Designing a minibinder against the arsenic resistance regulator ArsR1

The target is ArsR1 from Rhodospirillales, possibly one domain of the full protein: MIDADTLIQVLGDPTRLRALVLLTEEGTLCVCELTAALDVSQPKMSRHLAAMRALDVVEDWRVANRVFYRLNPGLPVWARRVINHLSDSVIAGHEFKQIGERLKDMPNRPQQRADFNSAEGDRKVGDPVSPEHA

The starting design is a helical minibinder of 67 residues: SPAIAELREAADELERRYGDDESDRRFVDFLRRLVARAADDGDIEAVAAWFLRALRRMLRLREEREQ

Predicted complex (target, then binder):
């Protein structure tokens, strides 16, 4: 269980803060999407993601050749509330509009996952229920 | 700073409004720790400023529901 001091430490880095906000808004993103949107190097982004995964703030999922991240659904209610409130403030800012545009304009952006619950994505033989609609 | 002082006041107000719910107490505890850390760290002060904007909106929404 994450505690308040640990969450503050996570959020105190501008890159980690913006990554969490972007994940809240988008649901699931890969490392390449995060690096393009946040305009940071892949080694720096990977280190931040690894640190947040070790603290159970995010979880990773492998689909084909890519690793995807989302907010950990097991986050306690108070921590999710903190992140949601921060997201509301941050998305209204001018910088976040630029982040959104970089993500939208990213070349070679992987398609949204059709079935996050199965974890195998394009290797699944049975039909996914339907395309991602959330 | 004025933002830090305002965030402390918001935490005090939320503590008065919230009951014994553990999630509410942990949220207030987060705010108090954020205030304490913001005094010594500019990156944390920036987080506090973002959060204060969210809190102002949340407090206005709760007031509307209570009326």
């Amino acid at each position: 269980m994450i505690d308040a001091d640990t969450l503050i430490q996570v959020l105190g880095d501008p890159t980690r803060l913006r990554a969490l906000v972007l994940l809240t808004e988008e649901g699931t993103l890969c490392v390449c999407e995060l690096t393009a949107a946040l305009d940071v190097s892949q080694p720096k982004m990977s280190r931040h993601l690894a640190a947040m995964r070790a603290l159970d703030v995010v979880e990773d999922w492998r689909v084909a050749n890519r690793v995807f991240y989302r907010l950990n659904p097991g986050l306690p209610v108070w921590a999710r509330r903190v992140i949601n409130h921060l997201s509301d403030s941050v998305i209204a800012g001018h910088e976040f509009k630029q982040i959104g545009e970089r993500l939208k304009d990213m070349p070679n952006r992987p398609q949204q996952r059709a079935d996050f619950n199965s974890a195998e994505g394009d290797r699944k033989v049975g039909d996914p229920v339907s395309p991602e609609h959330a | 700073s004025p933002a830090i002082a305002e965030l402390r006041e918001a935490a005090d107000e939320l503590e008065r409004r919230y009951g014994d719910d553990e999630s509410d107490r942990r949220f207030v505890d987060f705010l108090r720790r954020l205030v304490a850390r913001a005094a010594d760290d500019g990156d944390i002060e920036a987080v506090a400023a973002w959060f204060l904007r969210a809190l102002r909106r949340m407090l206005r929404l709760r007031e509307e529901r209570e009326q």

The site is a helical surface of the target. Its hydrophobic part includes L7, I8, L11, W78, V82, L86 and V90, bordered by polar residues such as D5, R81, H85 and S89. The binder meets it with its second and third helices.

All structures and binding effects here are computed estimates that only experiments could confirm. Each variant is compared with the parent, the best design so far. Replacements are always in the binder, and the residues they contact belong to the target.

The first variant combines R26A, R33E, L34I and I44V. In the parent, R26 rests on the target's W78, R33 forms a salt bridge with D5, and L34 and I44 both touch I8. For binding, the set is predicted to be strongly detrimental, and it is dropped. No reliable complex emerges. Glutamate facing the target's D5 may turn attraction into repulsion, but the other replacements could also contribute.

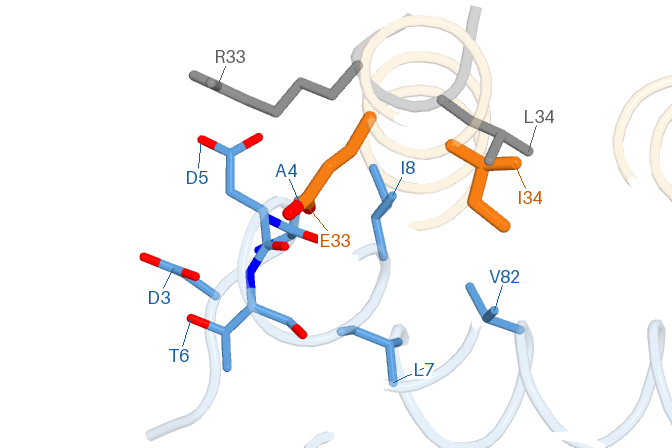
R33E and L34I near the target's D5 and I8, laid onto the parent's pose, with old side chains gray, new ones orange and target residues blue. In every panel, a dashed line is a polar contact in that particular model; the text goes by what most predictions agree on, which may be fewer bonds.

Next come A36P, at a position with no steady target contact, and M58I, where methionine lies against the target's H85. The predicted effect on affinity is beneficial, and this variant becomes the parent. I58 keeps the H85 contact, P36 stays off the target, and binder S23 and D43 now reach the target's V77 and P14. Proline can bend a helix and isoleucine is less flexible than methionine, so either might improve the fit.

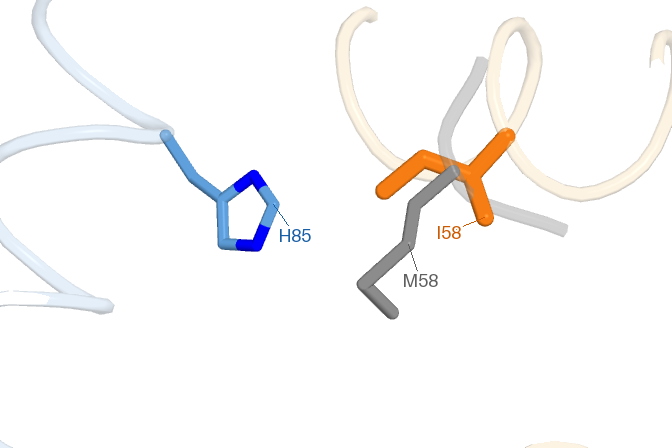
M58I beside the target's H85.

A11V and L14Y change the binder's first helix, where neither old residue steadily touches the target. Should the binder carry both, its affinity is expected to rise, so they are carried forward. Y14 only grazes the target's H85. Binder D21 gains a salt bridge with R81, and R53 a hydrogen bond to the S89 backbone, while Y18, I44 and V47 lose contacts. The benefit may be indirect, with larger side chains adjusting how the binder's helices sit.

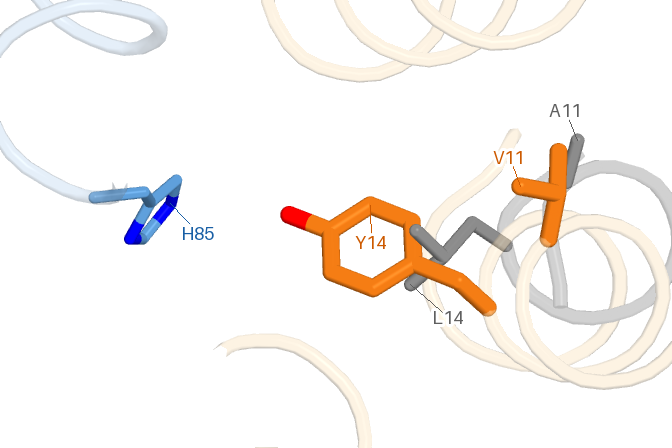
L14Y and A11V, shown with the target's H85.

Now take F30G, W50F, R53M and R57K. F30 lies among the target's A4, L7, I8, L11, W78 and V82. W50 covers L86, S89 and V90 and hydrogen bonds to S89, while R53 and R57 bond to the backbone of S89 and D88. The affinity prediction points sharply down, and the parent stays. The model cannot place this binder with confidence. Glycine removes a central ring and weakens helices, making F30G a likely but unproven cause.

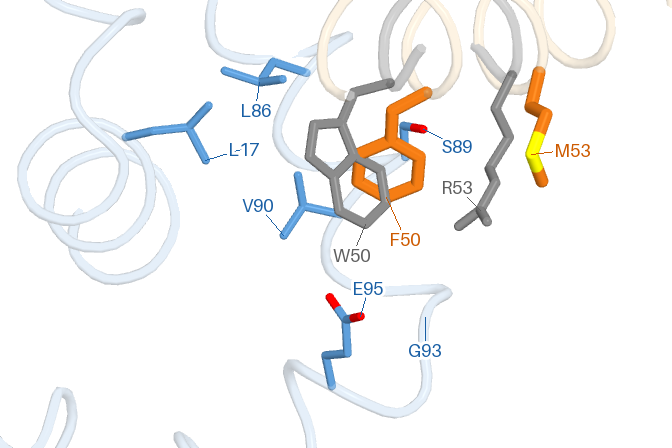
W50F and R53M near the target's L86, S89 and V90, laid onto the parent's pose.

Another variant carries S23D, F27Y, W50K and F51A. Beforehand, S23 hydrogen bonds to the target's R81, F27 touches V82 and H85, W50 covers the S89 region, and F51 touches V82 and L86. Introducing these replacements leaves predicted affinity about the same, and the parent is retained. D23 touches V77, Y27 adds a hydrogen bond to H85, and A51 hardly reaches L86. K50 keeps the backbone bond to S89 and lays its long chain against L17, S89 and V90. Gains may offset losses, but evidently the rings at 50 and 51 are not always essential.

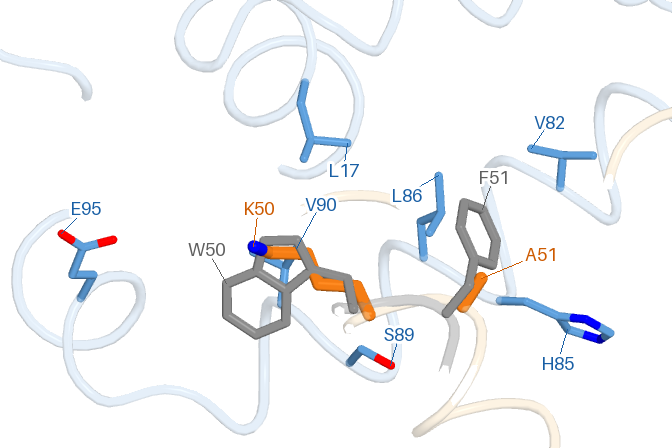
W50K and F51A with the target's L17, L86, S89 and V90.

Consider R37D with D43S. R37 pairs with the target's D5 and leans on I8, while D43 touches P14. For binding, the pair is predicted to be highly detrimental and is set aside. No dependable pose is found. Aspartate at 37 would bring negative charge toward D5 and shorten the chain that covers I8, a plausible cause, though D43S is not excluded.

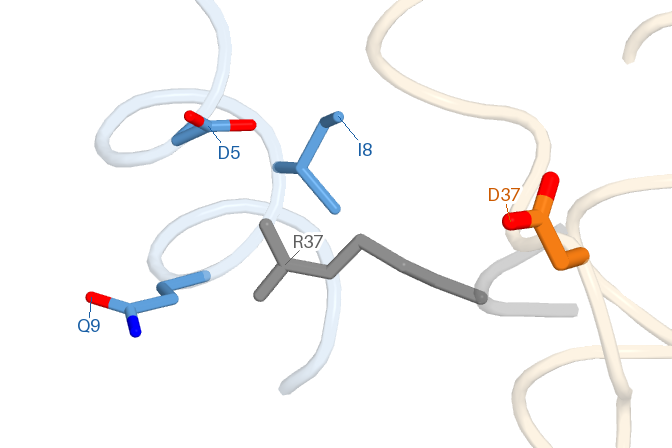
R37D near the target's D5, I8 and Q9, laid onto the parent's pose.

F27L and W50M replace the ring on the target's V82 and H85 and the ring on L86, S89 and V90. The expected effect on affinity is a large loss, so the parent stands. M50 preserves the old contacts and adds L17, but L27 only brushes its neighbors, and binder R53 loses its bond to S89. Since a flexible lysine was tolerated at 50 in another combination, suspicion falls on leucine, which lacks a flat face for H85.

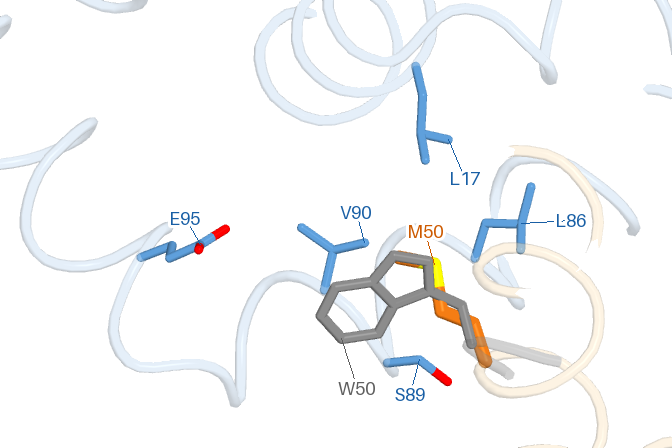
W50M among the target's L17, L86, S89 and V90.

In D43Y with F51M, the old residues touch the target's P14 and its V82 and L86, respectively. Should the binder carry this pair, its affinity is predicted to hold roughly steady, and the parent is unchanged. Y43 spreads over G12, D13, P14 and L17, but M51 keeps only L86, and the polar links from binder D21 and R53 disappear. The added surface may merely balance those losses.

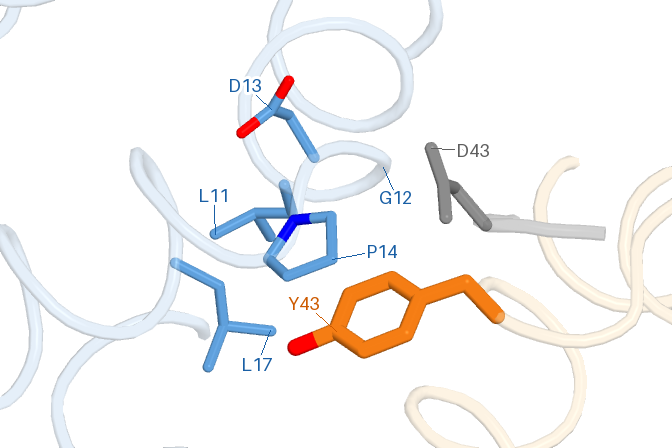
D43Y beside the target's G12, D13, P14 and L17.

The next variant has I4V, R26E, V35I and D40S. Of the old residues, only R26 steadily touches the target, at W78. The affinity prediction points up, and this becomes the parent. E26 still rests on W78 and adds a salt bridge with R81, as binder D21 and D24 give up theirs. The other new residues stay off the target, while binder S23, R33 and I44 gain packing on R81, A4 and I8. Placing an acid beside R81 is an attractive explanation, but no variant isolates it.

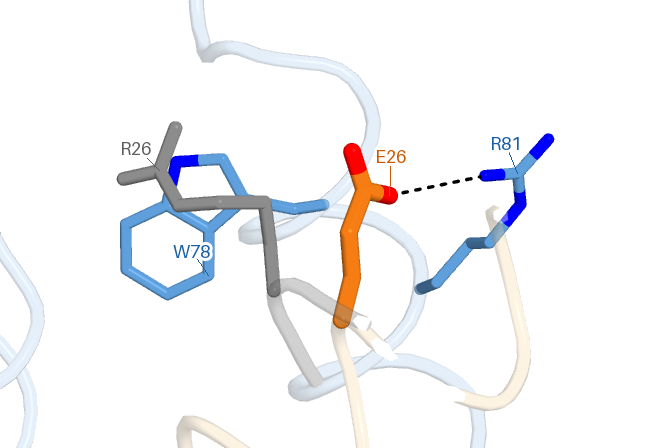
R26E with the target's W78 and R81.

R37F and V47Y alter an arginine that engages the target's D5, I8 and Q9 and a valine that touches L11. Introducing them lowers predicted affinity greatly, and neither is kept. F37 retains only I8. Y47 contacts G12 and bonds to its backbone, while binder W50 loses its hold on S89. Phenylalanine cannot supply arginine's polar bonds, and the bulky tyrosine may displace the third helix.

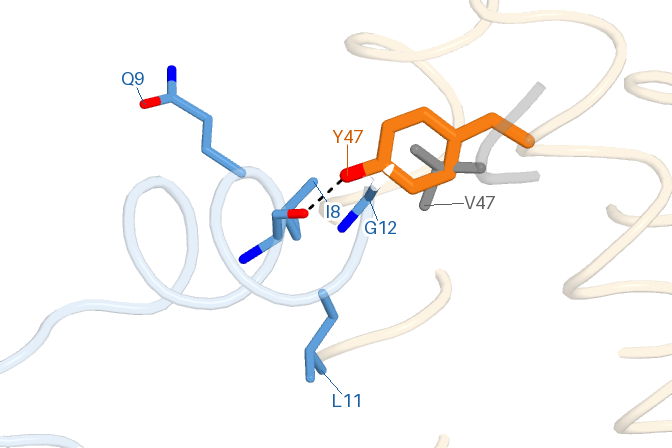
V47Y near the target's L11 and G12, with the parent laid onto the variant's pose.

L34F comes with D43S. L34 sits on the target's I8, and D43 now just skims G12. For binding, this combination is predicted to be very detrimental, and it is discarded. Both new residues keep those contacts, but binder W50 loses packing on S89 and F51 on L11. A ring at 34 may be too bulky, although D43S has now appeared in two poorly scoring variants.

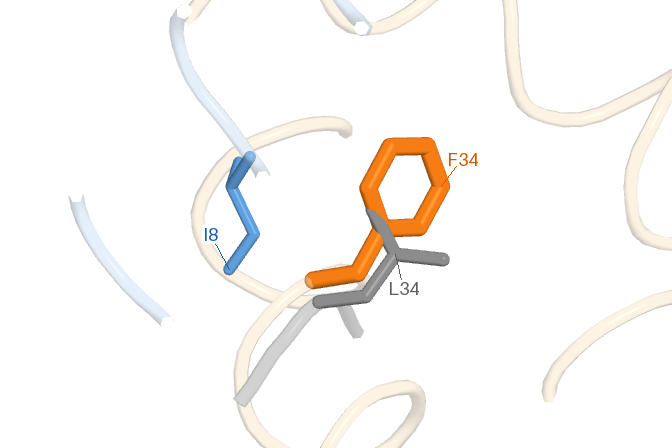
L34F against the target's I8.

L34V and V47I are conservative replacements at residues touching the target's I8 and L11. Their computed effect on affinity is strongly detrimental, leaving the parent in place. V34 still touches I8, and I47 meets G12 instead of L11. These small differences do not readily explain so large a drop, though exact shape may matter here.

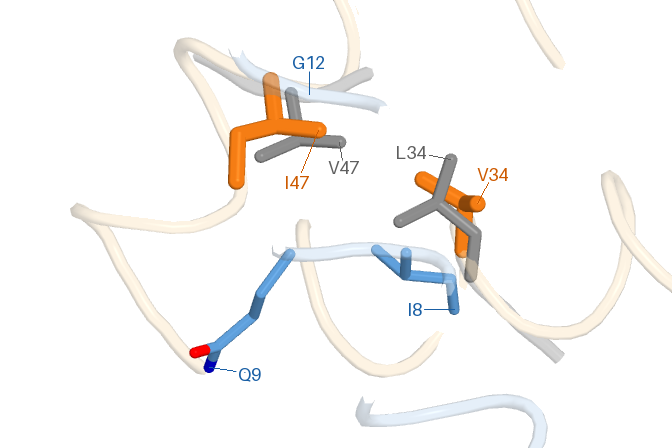
V47I and L34V near the target's I8 and G12, with the parent laid onto the variant's pose.

Now consider R33N and L34M. R33 touches the target's A4 and pairs with D5, while L34 rests on I8. Should the binder carry both, its affinity is expected to fall steeply, so they are not adopted. M34 keeps I8, but the short, neutral N33 loses the salt bridge. The pose shifts, with binder F30 leaving A4 and W78. Losing the charge pair, the leucine's shape or both may loosen the second helix.

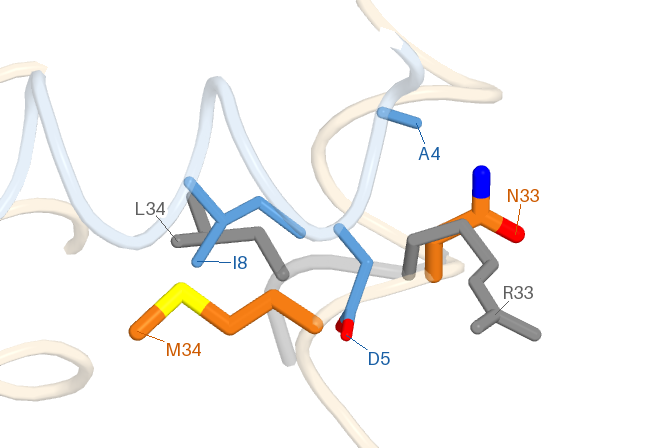
R33N and L34M with the target's A4, D5 and I8.

W50Y and F51R replace the tryptophan over the target's L86, S89 and V90 and the phenylalanine against L11, V82 and L86. The affinity prediction drops far below that of the parent, which remains. No convincing complex is modelled. Position 51 has accepted alanine and methionine in other combinations, so burying a charge seems a likelier problem than losing the ring. Tyrosine at 50 may add to it.

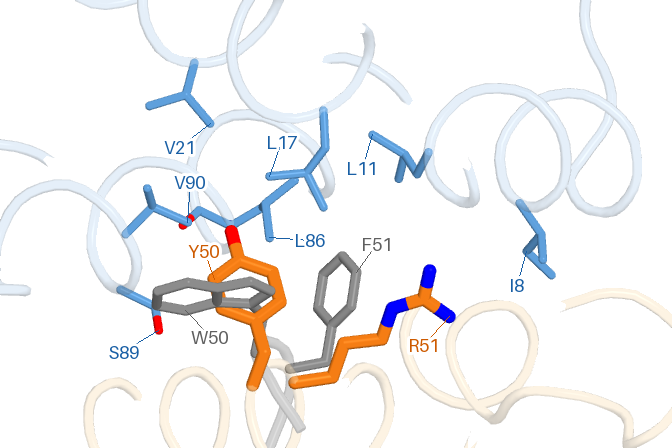
W50Y and F51R near the target's L11, L86, S89 and V90, laid onto the parent's pose.

L34I and V47T also address the contacts with the target's I8 and L11. Introducing this pair sharply lowers predicted affinity, and it is rejected. I34 stays on I8, while T47 leaves L11 and scarcely reaches G12. The binder shifts, pulling its F30 off A4 and W78 and its I44 off I8. Both replacements preserve size, suggesting sensitivity to branching at 34 or polarity at 47.

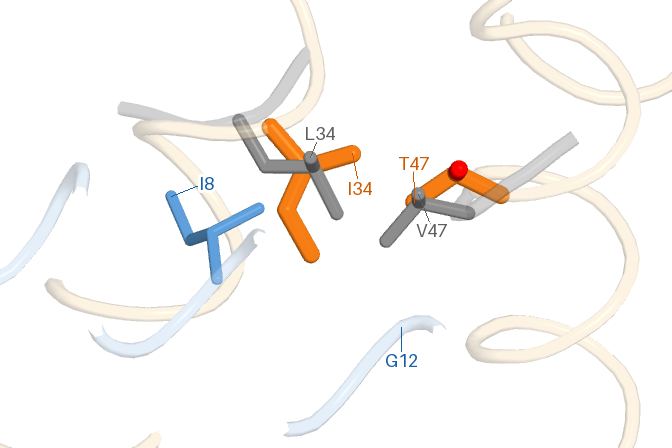
V47T and L34I near the target's I8 and G12, with the parent laid onto the variant's pose.

R37P and F51H change the arginine on the target's D5, I8 and Q9 and the ring on L11, V82 and L86. For binding, they are predicted to be severely detrimental, and the parent is kept. The variant has no trustworthy pose. Proline removes the salt bridge and may distort the helix, while histidine brings polar atoms into a hydrophobic patch. Either could suffice.

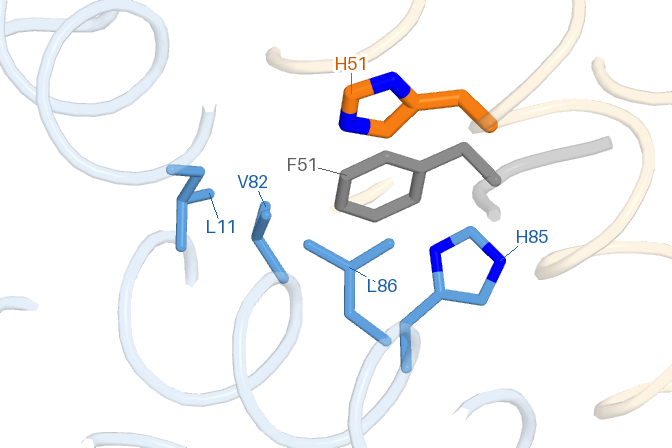
F51H with the target's L11, V82, H85 and L86.

In F27W with R57K, the old phenylalanine touches the target's V82 and H85, and the arginine lies on D88. The modelled effect on affinity is a large decrease, so neither is carried forward. W27 keeps the same partners, but K57 has no steady contact and binder S23 leaves R81. Tryptophan may be oversized, or lysine may lack arginine's reach.

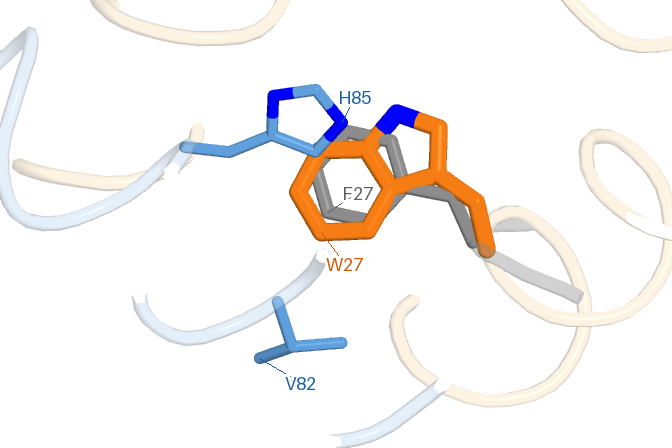
F27W against the target's V82 and H85.

I44T and I58S replace isoleucines that touch the target's I8 and H85. Should the binder carry them, its affinity is predicted to fall substantially, and the parent holds. T44 barely reaches I8, and S58 loses steady contact. Smaller, polar side chains probably give up useful hydrophobic packing at both ends of the interface.

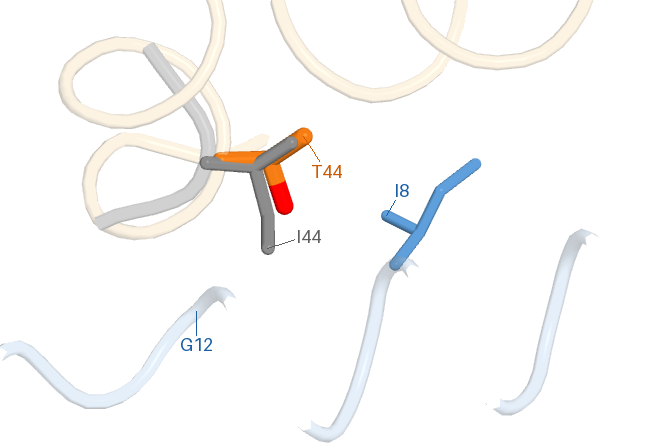
I44T near the target's I8 and G12.

F30L and I58G alter the ring among the target's A4, L7, I8, W78 and V82 and the isoleucine on H85. The affinity prediction points steeply down, and the pair is dropped. No well-defined complex results. Leucine may underfill the central patch, and glycine offers H85 no side chain, so both could contribute.

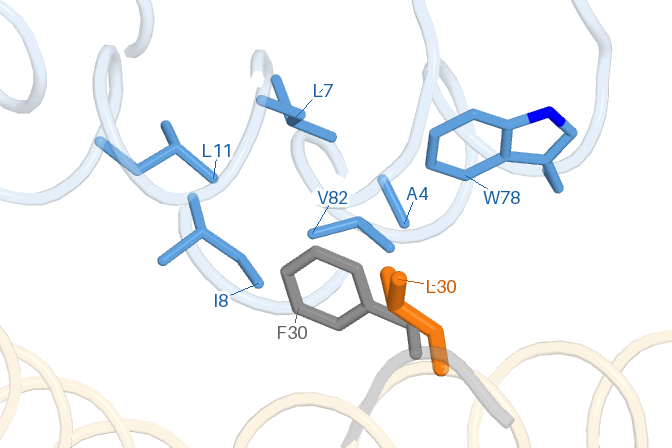
F30L among the target's A4, L7, I8, L11, W78 and V82.

The best design overall carries I4V, A11V, L14Y, R26E, V35I, A36P, D40S and M58I. It has a confidently modelled interface and is predicted to bind far better than the start.

Its sequence is: SPAVAELREAVDEYERRYGDDESDREFVDFLRRLIPRAASDGDIEAVAAWFLRALRRILRLREEREQ

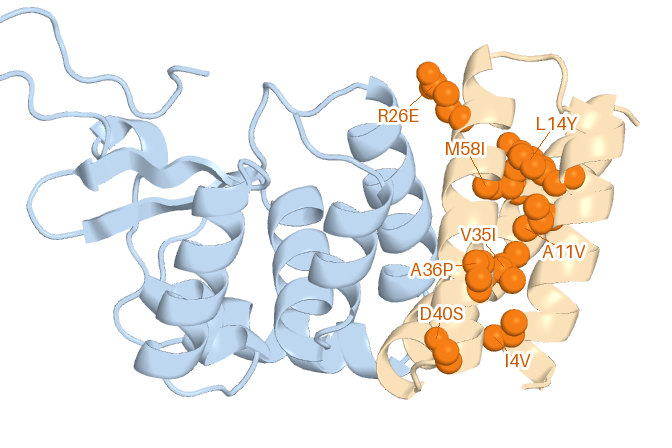
The final complex, with the target pale blue, the binder pale orange and side chains that differ from the start as orange spheres.

What does this target want from a binder? Because the replacements came in groups, the lessons for single positions are inferences. The predictions favor a hydrophobic center, with binder F30 amid the target's L7, I8, W78 and V82, and phenylalanine or perhaps tyrosine at 27 against H85. They favor L34 and I44 on the target's I8, V47 on L11 and I58 on H85. Every variant altering 34 or 47 fares much worse, even with similar side chains. Position 51 appears to need nonpolar character more than a ring. At 50, tryptophan serves well by the target's S89 and V90, and lysine is tolerated in one combination.

At the rim, the predictions favor complementary charges: binder R33 and R37 toward the target's D5, and E26 toward R81, with R57 retained beside D88. They argue against acids facing D5, polar side chains in the hydrophobic patch, and smaller residues at 30, 44 or 58. Positions away from the target also deserve attention, since every predicted improvement includes a replacement there.